# Substitutions in a minibinder against a Burkholderiales phospholipid synthase

The target was a phosphatidylserine/phosphatidylglycerophosphate/cardiolipin synthase from Burkholderiales, possibly just one domain of it.

Target sequence: MSIYVIDGVRINAANDRVTHVRWGQVNPRNNQWANPAGPGIDEVIRAVDAIQGGDEVWTVFPVQGQTVLGPQVTVVVYPGGLEGIETADAANHPGRTMLDLPRI

Starting minibinder: SIEELKAKALEALRELGRLTAENFEKNGKKKMAEFFAENAESDEIDVTAELQMVPLESPEYSTPEIVEKSREYLSLRAELKALQ

Every structure and every change in binding described here came from computation, not from measurement.

## Step 1: E60T

E60T, in a binder loop, left predicted binding about the same. The glutamate had hydrogen-bonded to the target's H93 while sitting near the like-charged D89. Threonine removed that repulsion and bonded to D89 but gave up H93, perhaps an even trade. The starting design remained the incumbent.

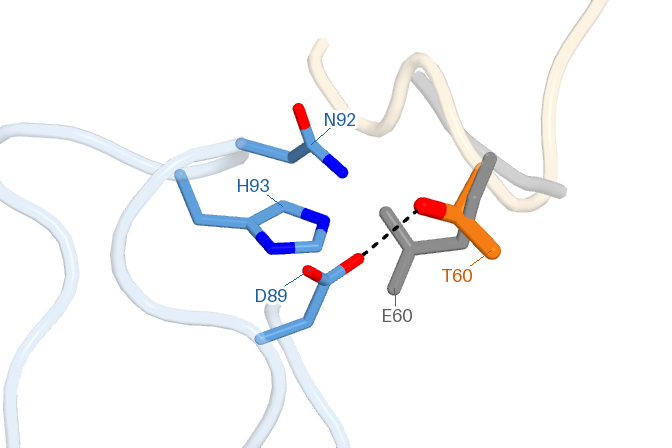
E60T beside target D89, N92 and H93, with the old side chain in gray, the new one in orange and target residues in blue. In every panel, a dashed line is a polar contact in that particular model; the discussion ignores those that don't recur across predictions.

## Step 2: E38D

Shortening E38 to aspartate in the binder's second helix made no real difference to the modelled interaction. Both acids rested against the target's P28, so the extra carbon seemed dispensable. Glutamate stayed.

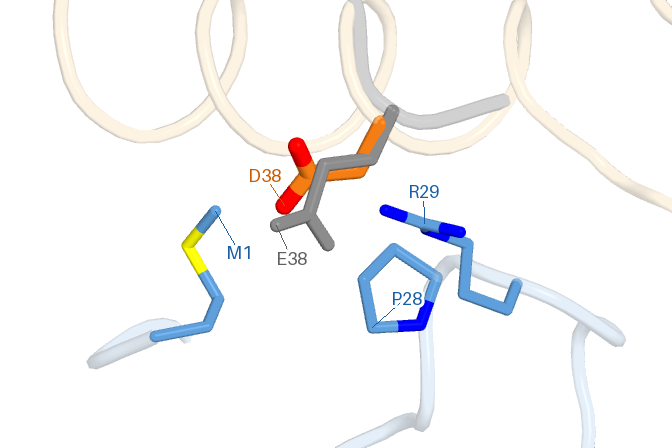
E38D with target M1, P28 and R29.

## Step 3: L51M

With the loop substitution L51M, the modelled interface held steady. Leucine had packed against target V26, W33 and V60, and the more flexible methionine also reached V5, Q32 and T67. The binder's M53 meanwhile traded V5 for V60, suggesting that the neighbours had partly redistributed the same surface. The substitution was not kept.

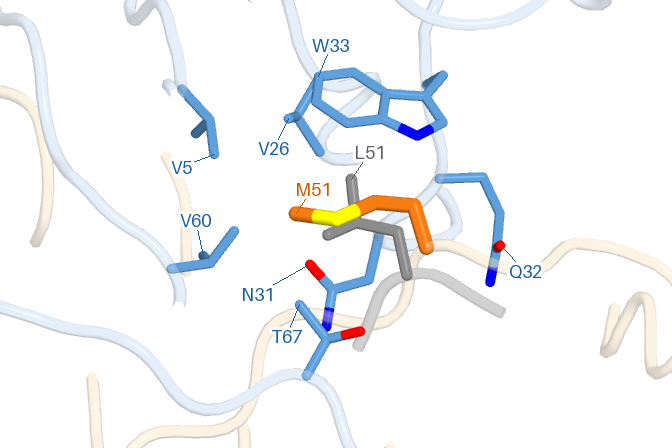
L51M among target V5, V26, Q32, W33, V60 and T67.

## Step 4: Q52Y

Q52Y, next along the loop, was expected neither to help nor to hurt. Glutamine had only grazed the target, whereas tyrosine lay against its N31. That gain may have been offset by the loss of hydrogen bonds from binder N39 and D46 to target N31 and Q32. The incumbent stood.

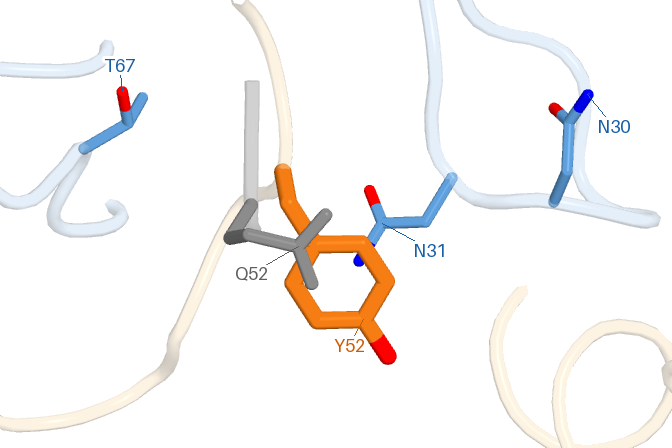
Q52Y near target N30, N31 and T67.

## Step 5: E60Y

Predicted binding hardly moved with E60Y. The ring packed against target D89 and N92 and hydrogen-bonded to N92, replacing the bond to H93. As with threonine, removing the charge near D89 brought no net benefit, and the substitution was dropped.

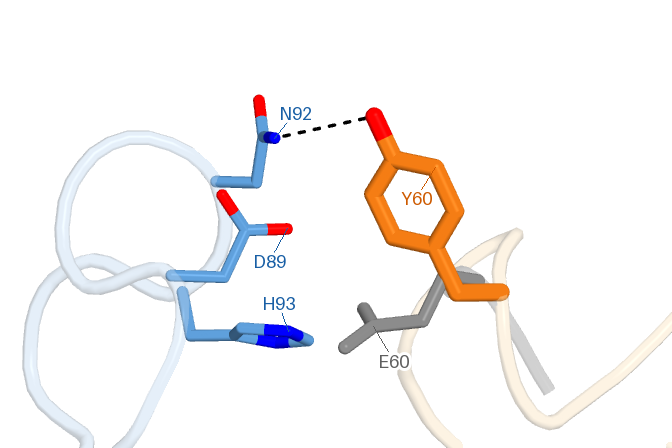
E60Y with target D89, N92 and H93.

## Step 6: L51P and L56A

Together, the loop substitutions L51P and L56A left the modelled interaction about as strong as before. Proline withdrew from target V26, W33 and V60, but alanine settled against V68, which L56 had only brushed. New backbone hydrogen bonds from binder Q52 and M53 to target N31 may have compensated. Neither substitution was retained.

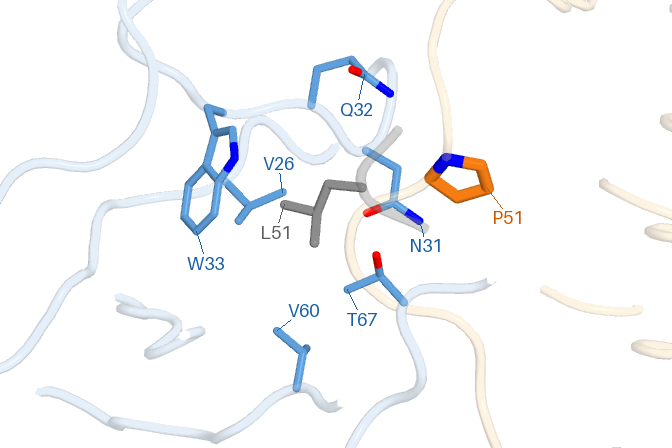
L51P with target V26, N31, Q32, W33, V60 and T67.

## Step 7: M53G

M53G was predicted to diminish binding. From its place in the loop, methionine had packed against the target's hydrophobic V5 and L69, while glycine made no lasting contact. Binder L51 also lost target W33. Removing the side chain probably uncovered a greasy patch and loosened the loop, so methionine stayed.

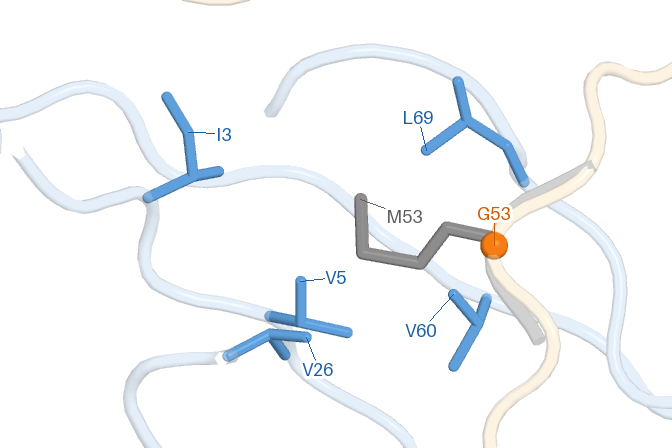
M53G with target I3, V5, V26, V60 and L69.

## Step 8: L51R

The L51R variant was predicted to bind about as tightly as the incumbent. Arginine left the hydrophobic surface of target V26, W33 and V60 for the polar N31. The binder backbone at M53 and V54 gained hydrogen bonds to target N31 and T67, which may explain the tolerance. Leucine was kept.

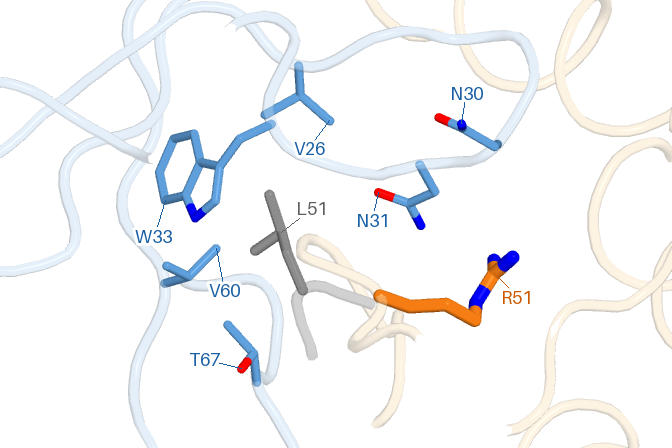
L51R near target V26, N31, W33 and V60.

## Step 9: M32Y and Y61I

The modelled interface deteriorated sharply with M32Y in the second helix and Y61I in a loop. Methionine had nestled against target I3, W58 and L69, while the new tyrosine met W58 and P71. Isoleucine lost Y61's contact with W58. The whole binder shifted, taking its F24 and K29 off W58 as well. Disruption around that tryptophan was the likely cause, though neither substitution could be singled out. Both were discarded.

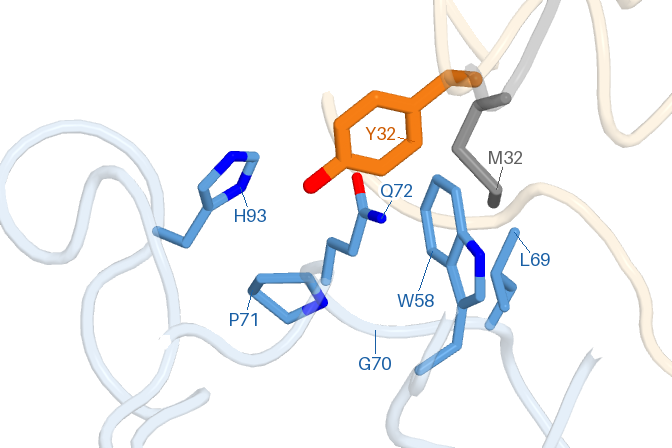
M32Y near target W58, L69 and P71, with the old binder laid onto the new pose.

## Step 10: V54I

V54I, in the loop, was predicted to boost binding. Valine had packed on target V68 and paired its backbone with L69. Isoleucine no longer packed on V68 but made backbone hydrogen bonds with both T67 and L69, and binder M53 reached target V60.

Beta-branched residues favor an extended backbone, and the larger one may have seated the loop better along this target strand. Similar contacts had appeared in step 3 without benefit, however, so they were not the whole explanation. This design became the incumbent.

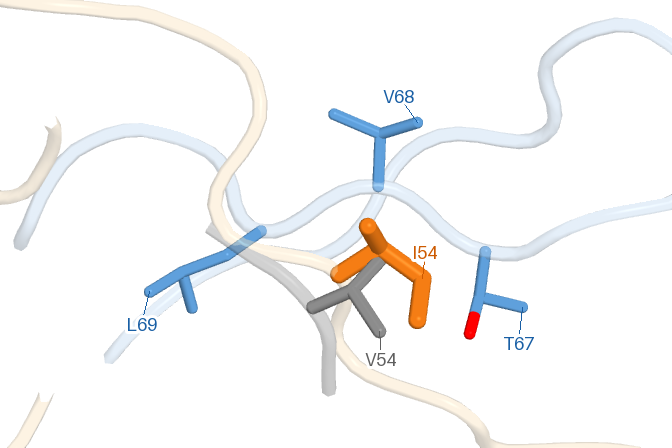
V54I alongside target T67, V68 and L69.

## Step 11: Y61G and L74F

Combining Y61G with L74F, in the third helix, was expected to hurt. In the new incumbent, Y61 had covered target W58, L69, G70 and P71 and hydrogen-bonded to the G70 backbone. Glycine kept none of this, while phenylalanine touched target Q66 just as leucine had. The missing ring was the likelier culprit, although it was not tested alone. The pair was rejected.

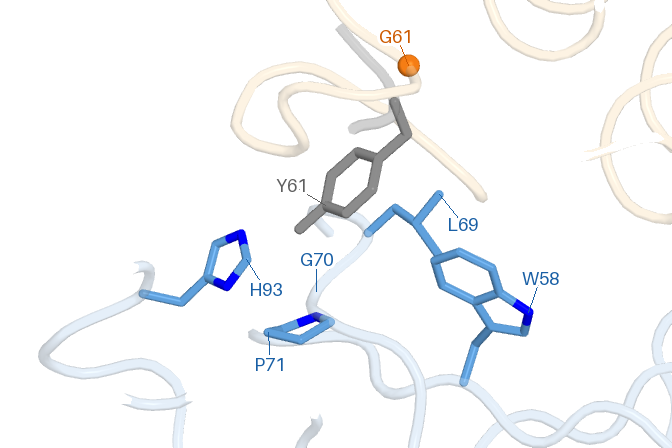
Y61G with target W58, L69, G70, P71 and H93.

## Step 12: Q52F and M53F

The modelled interaction got weaker with Q52F and M53F. Both original loop residues had been hydrogen-bonding to target T67, and those bonds disappeared. F52 scarcely met the target, whereas F53 still packed on V5 and V60, among others. Binder L56 and E57 lost target V68, hinting that adjacent rings had disturbed the loop. The incumbent was unchanged.

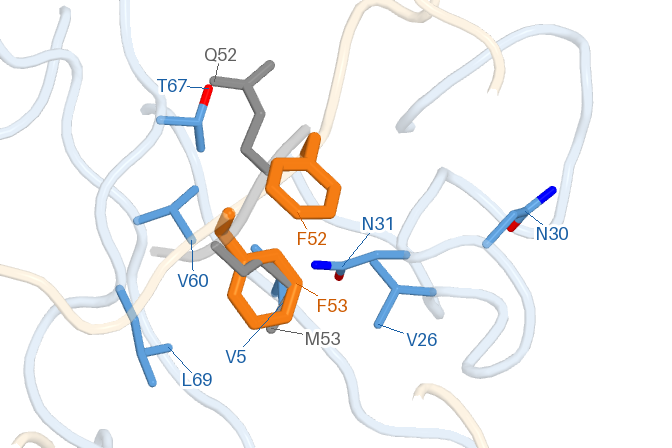
Q52F and M53F with target V5, V26, N31, V60, T67 and L69.

## Step 13: E38K and Q52N

With E38K and Q52N, the design was predicted to bind more tightly. Lysine stayed against target P28 but lost the salt bridge that E38 had been making with R29. Asparagine gave up glutamine's contacts with target Q66 and T67 and only skimmed the surface. These losses did not explain the gain, and neither substitution was tried alone. Both entered the incumbent.

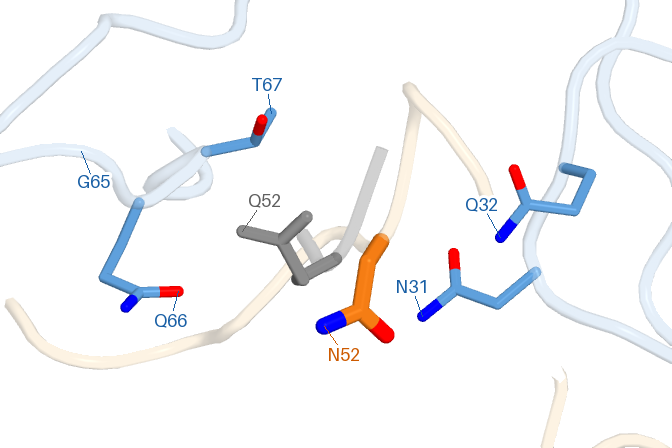
Q52N near target N31, Q32, Q66 and T67.

## Step 14: L51P

On its own in this incumbent, L51P was predicted to diminish binding. Proline still packed on target V26, Q32 and W33, but leucine's backbone hydrogen bond to Q32 vanished, and binder F35 lost target N27 and N31. Proline has no backbone NH and restricts a loop's shape. Since it had been tolerated alongside L56A in step 6, its cost probably depended on the surrounding sequence. Leucine stayed.

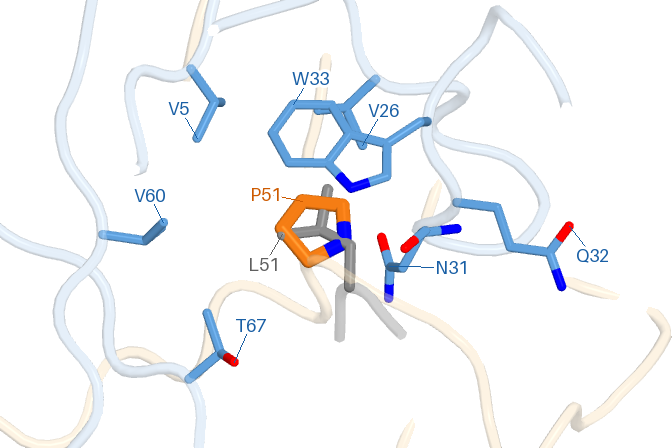
L51P with target V26, N31, Q32 and W33.

## Step 15: E50P

The modelled interface also deteriorated with E50P. The backbone of this loop residue had hydrogen-bonded to target Q32, whereas proline made only glancing contact. Its ring may have prevented the geometry that bond needed. The substitution was set aside.

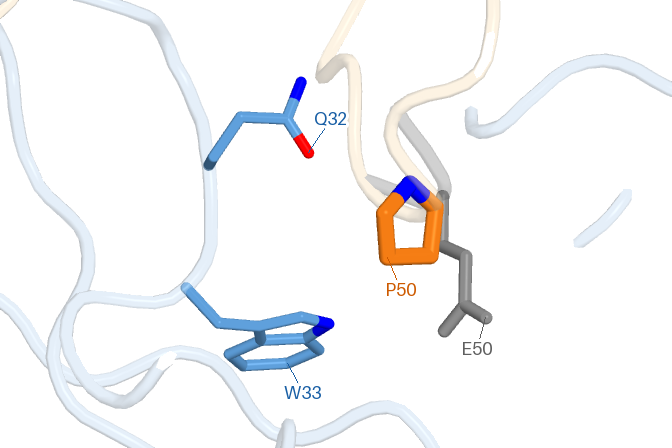
E50P beside target Q32 and W33.

## Step 16: M53R

The M53R variant was predicted to bind much more weakly. Methionine had packed on target V5 and V60, but arginine turned to the polar N31, and binder I54 lost its backbone bond with target T67. As with glycine, the hydrophobic patch lost its partner, here probably because burying a charge is costly. Methionine was retained.

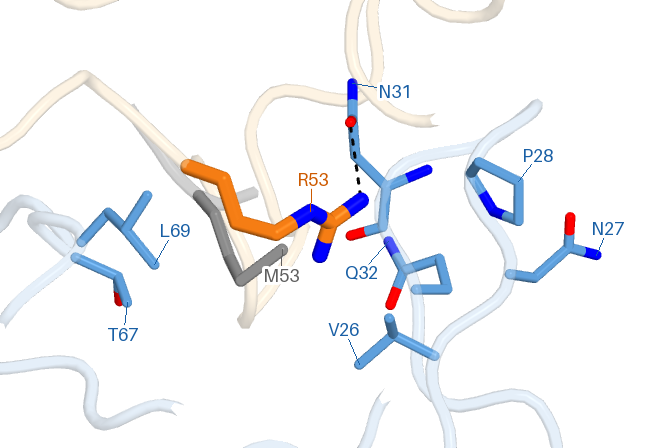
M53R near target V26, N31, Q32, T67 and L69.

## Step 17: L56D

L56D, in the loop, was expected to help. Aspartate preserved leucine's contact with target V68 and added a salt bridge to R96, which binder E57 gave up. Binder I54 gained packing on target V68, and M32 on L69. Position 56 may simply have been the better place from which to meet the arginine. This design became the incumbent.

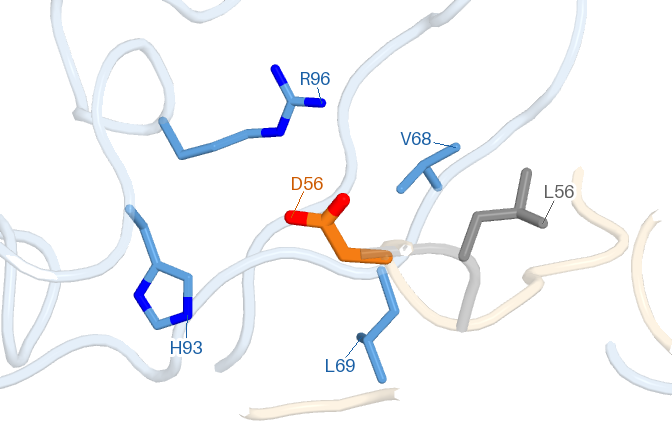
L56D with target V68, L69, H93 and R96.

## Step 18: N39Q and A49L

N39Q in the second helix and A49L in the loop together weakened the modelled interaction. Asparagine had hydrogen-bonded to the backbone of target P28, and the longer glutamine lost that hold. Leucine added target N30 to alanine's contact with Q32, but binder M53 slipped off target V5. Either substitution could have been responsible, and neither was kept.

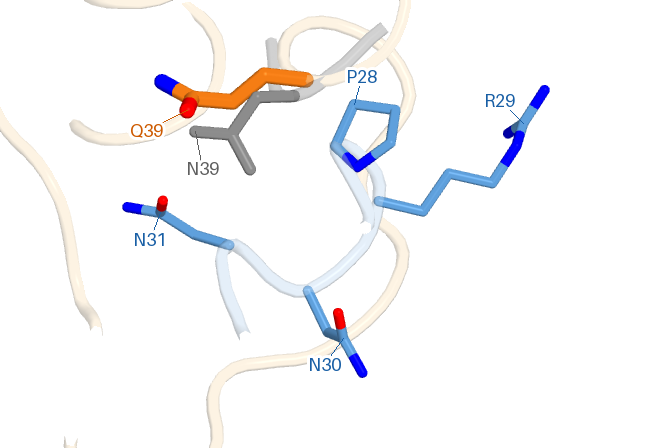
N39Q near target P28, R29, N30 and N31.

## The final design

The best design came from step 17 and carried E38K, Q52N, V54I and L56D. It was predicted to bind far more tightly than the starting minibinder, with a confidently modelled interface.

Final sequence: SIEELKAKALEALRELGRLTAENFEKNGKKKMAEFFAKNAESDEIDVTAELNMIPDESPEYSTPEIVEKSREYLSLRAELKALQ

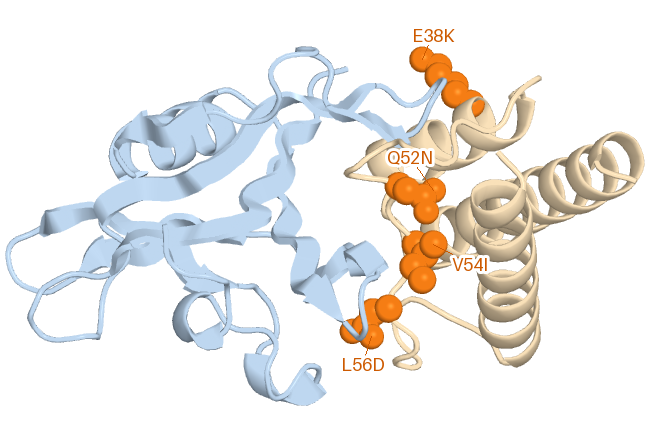
The final complex, with the target in pale blue, the binder in pale orange and side chains that differ from the start as orange spheres.

## What this target wants

The predictions favored hydrophobic cover for the target's strands: binder F24, M32 and F36 over the surface around W58 and L69, F35 against I3, V26 and P28, and M53 on V5 and V60. Position 53 had the clearest preference for a flexible, nonpolar side chain, with glycine and arginine each costly. Keeping M32 and the ring of Y61 also looked prudent, though that evidence came from paired substitutions.

Backbone hydrogen bonds formed the other part of the interface, joining binder residues 50 to 54 to target N31, Q32, T67 and L69, and binder N39 to target P28. The models preferred isoleucine at 54 and aspartate at 56, facing the target's R96. K38 and N52 were favored as a pair, while position 60 accepted quite different side chains, as did 51 in the starting design. In the improved loop, the predictions argued for avoiding proline at 50 or 51, and earlier they had disfavored adjacent phenylalanines at 52 and 53.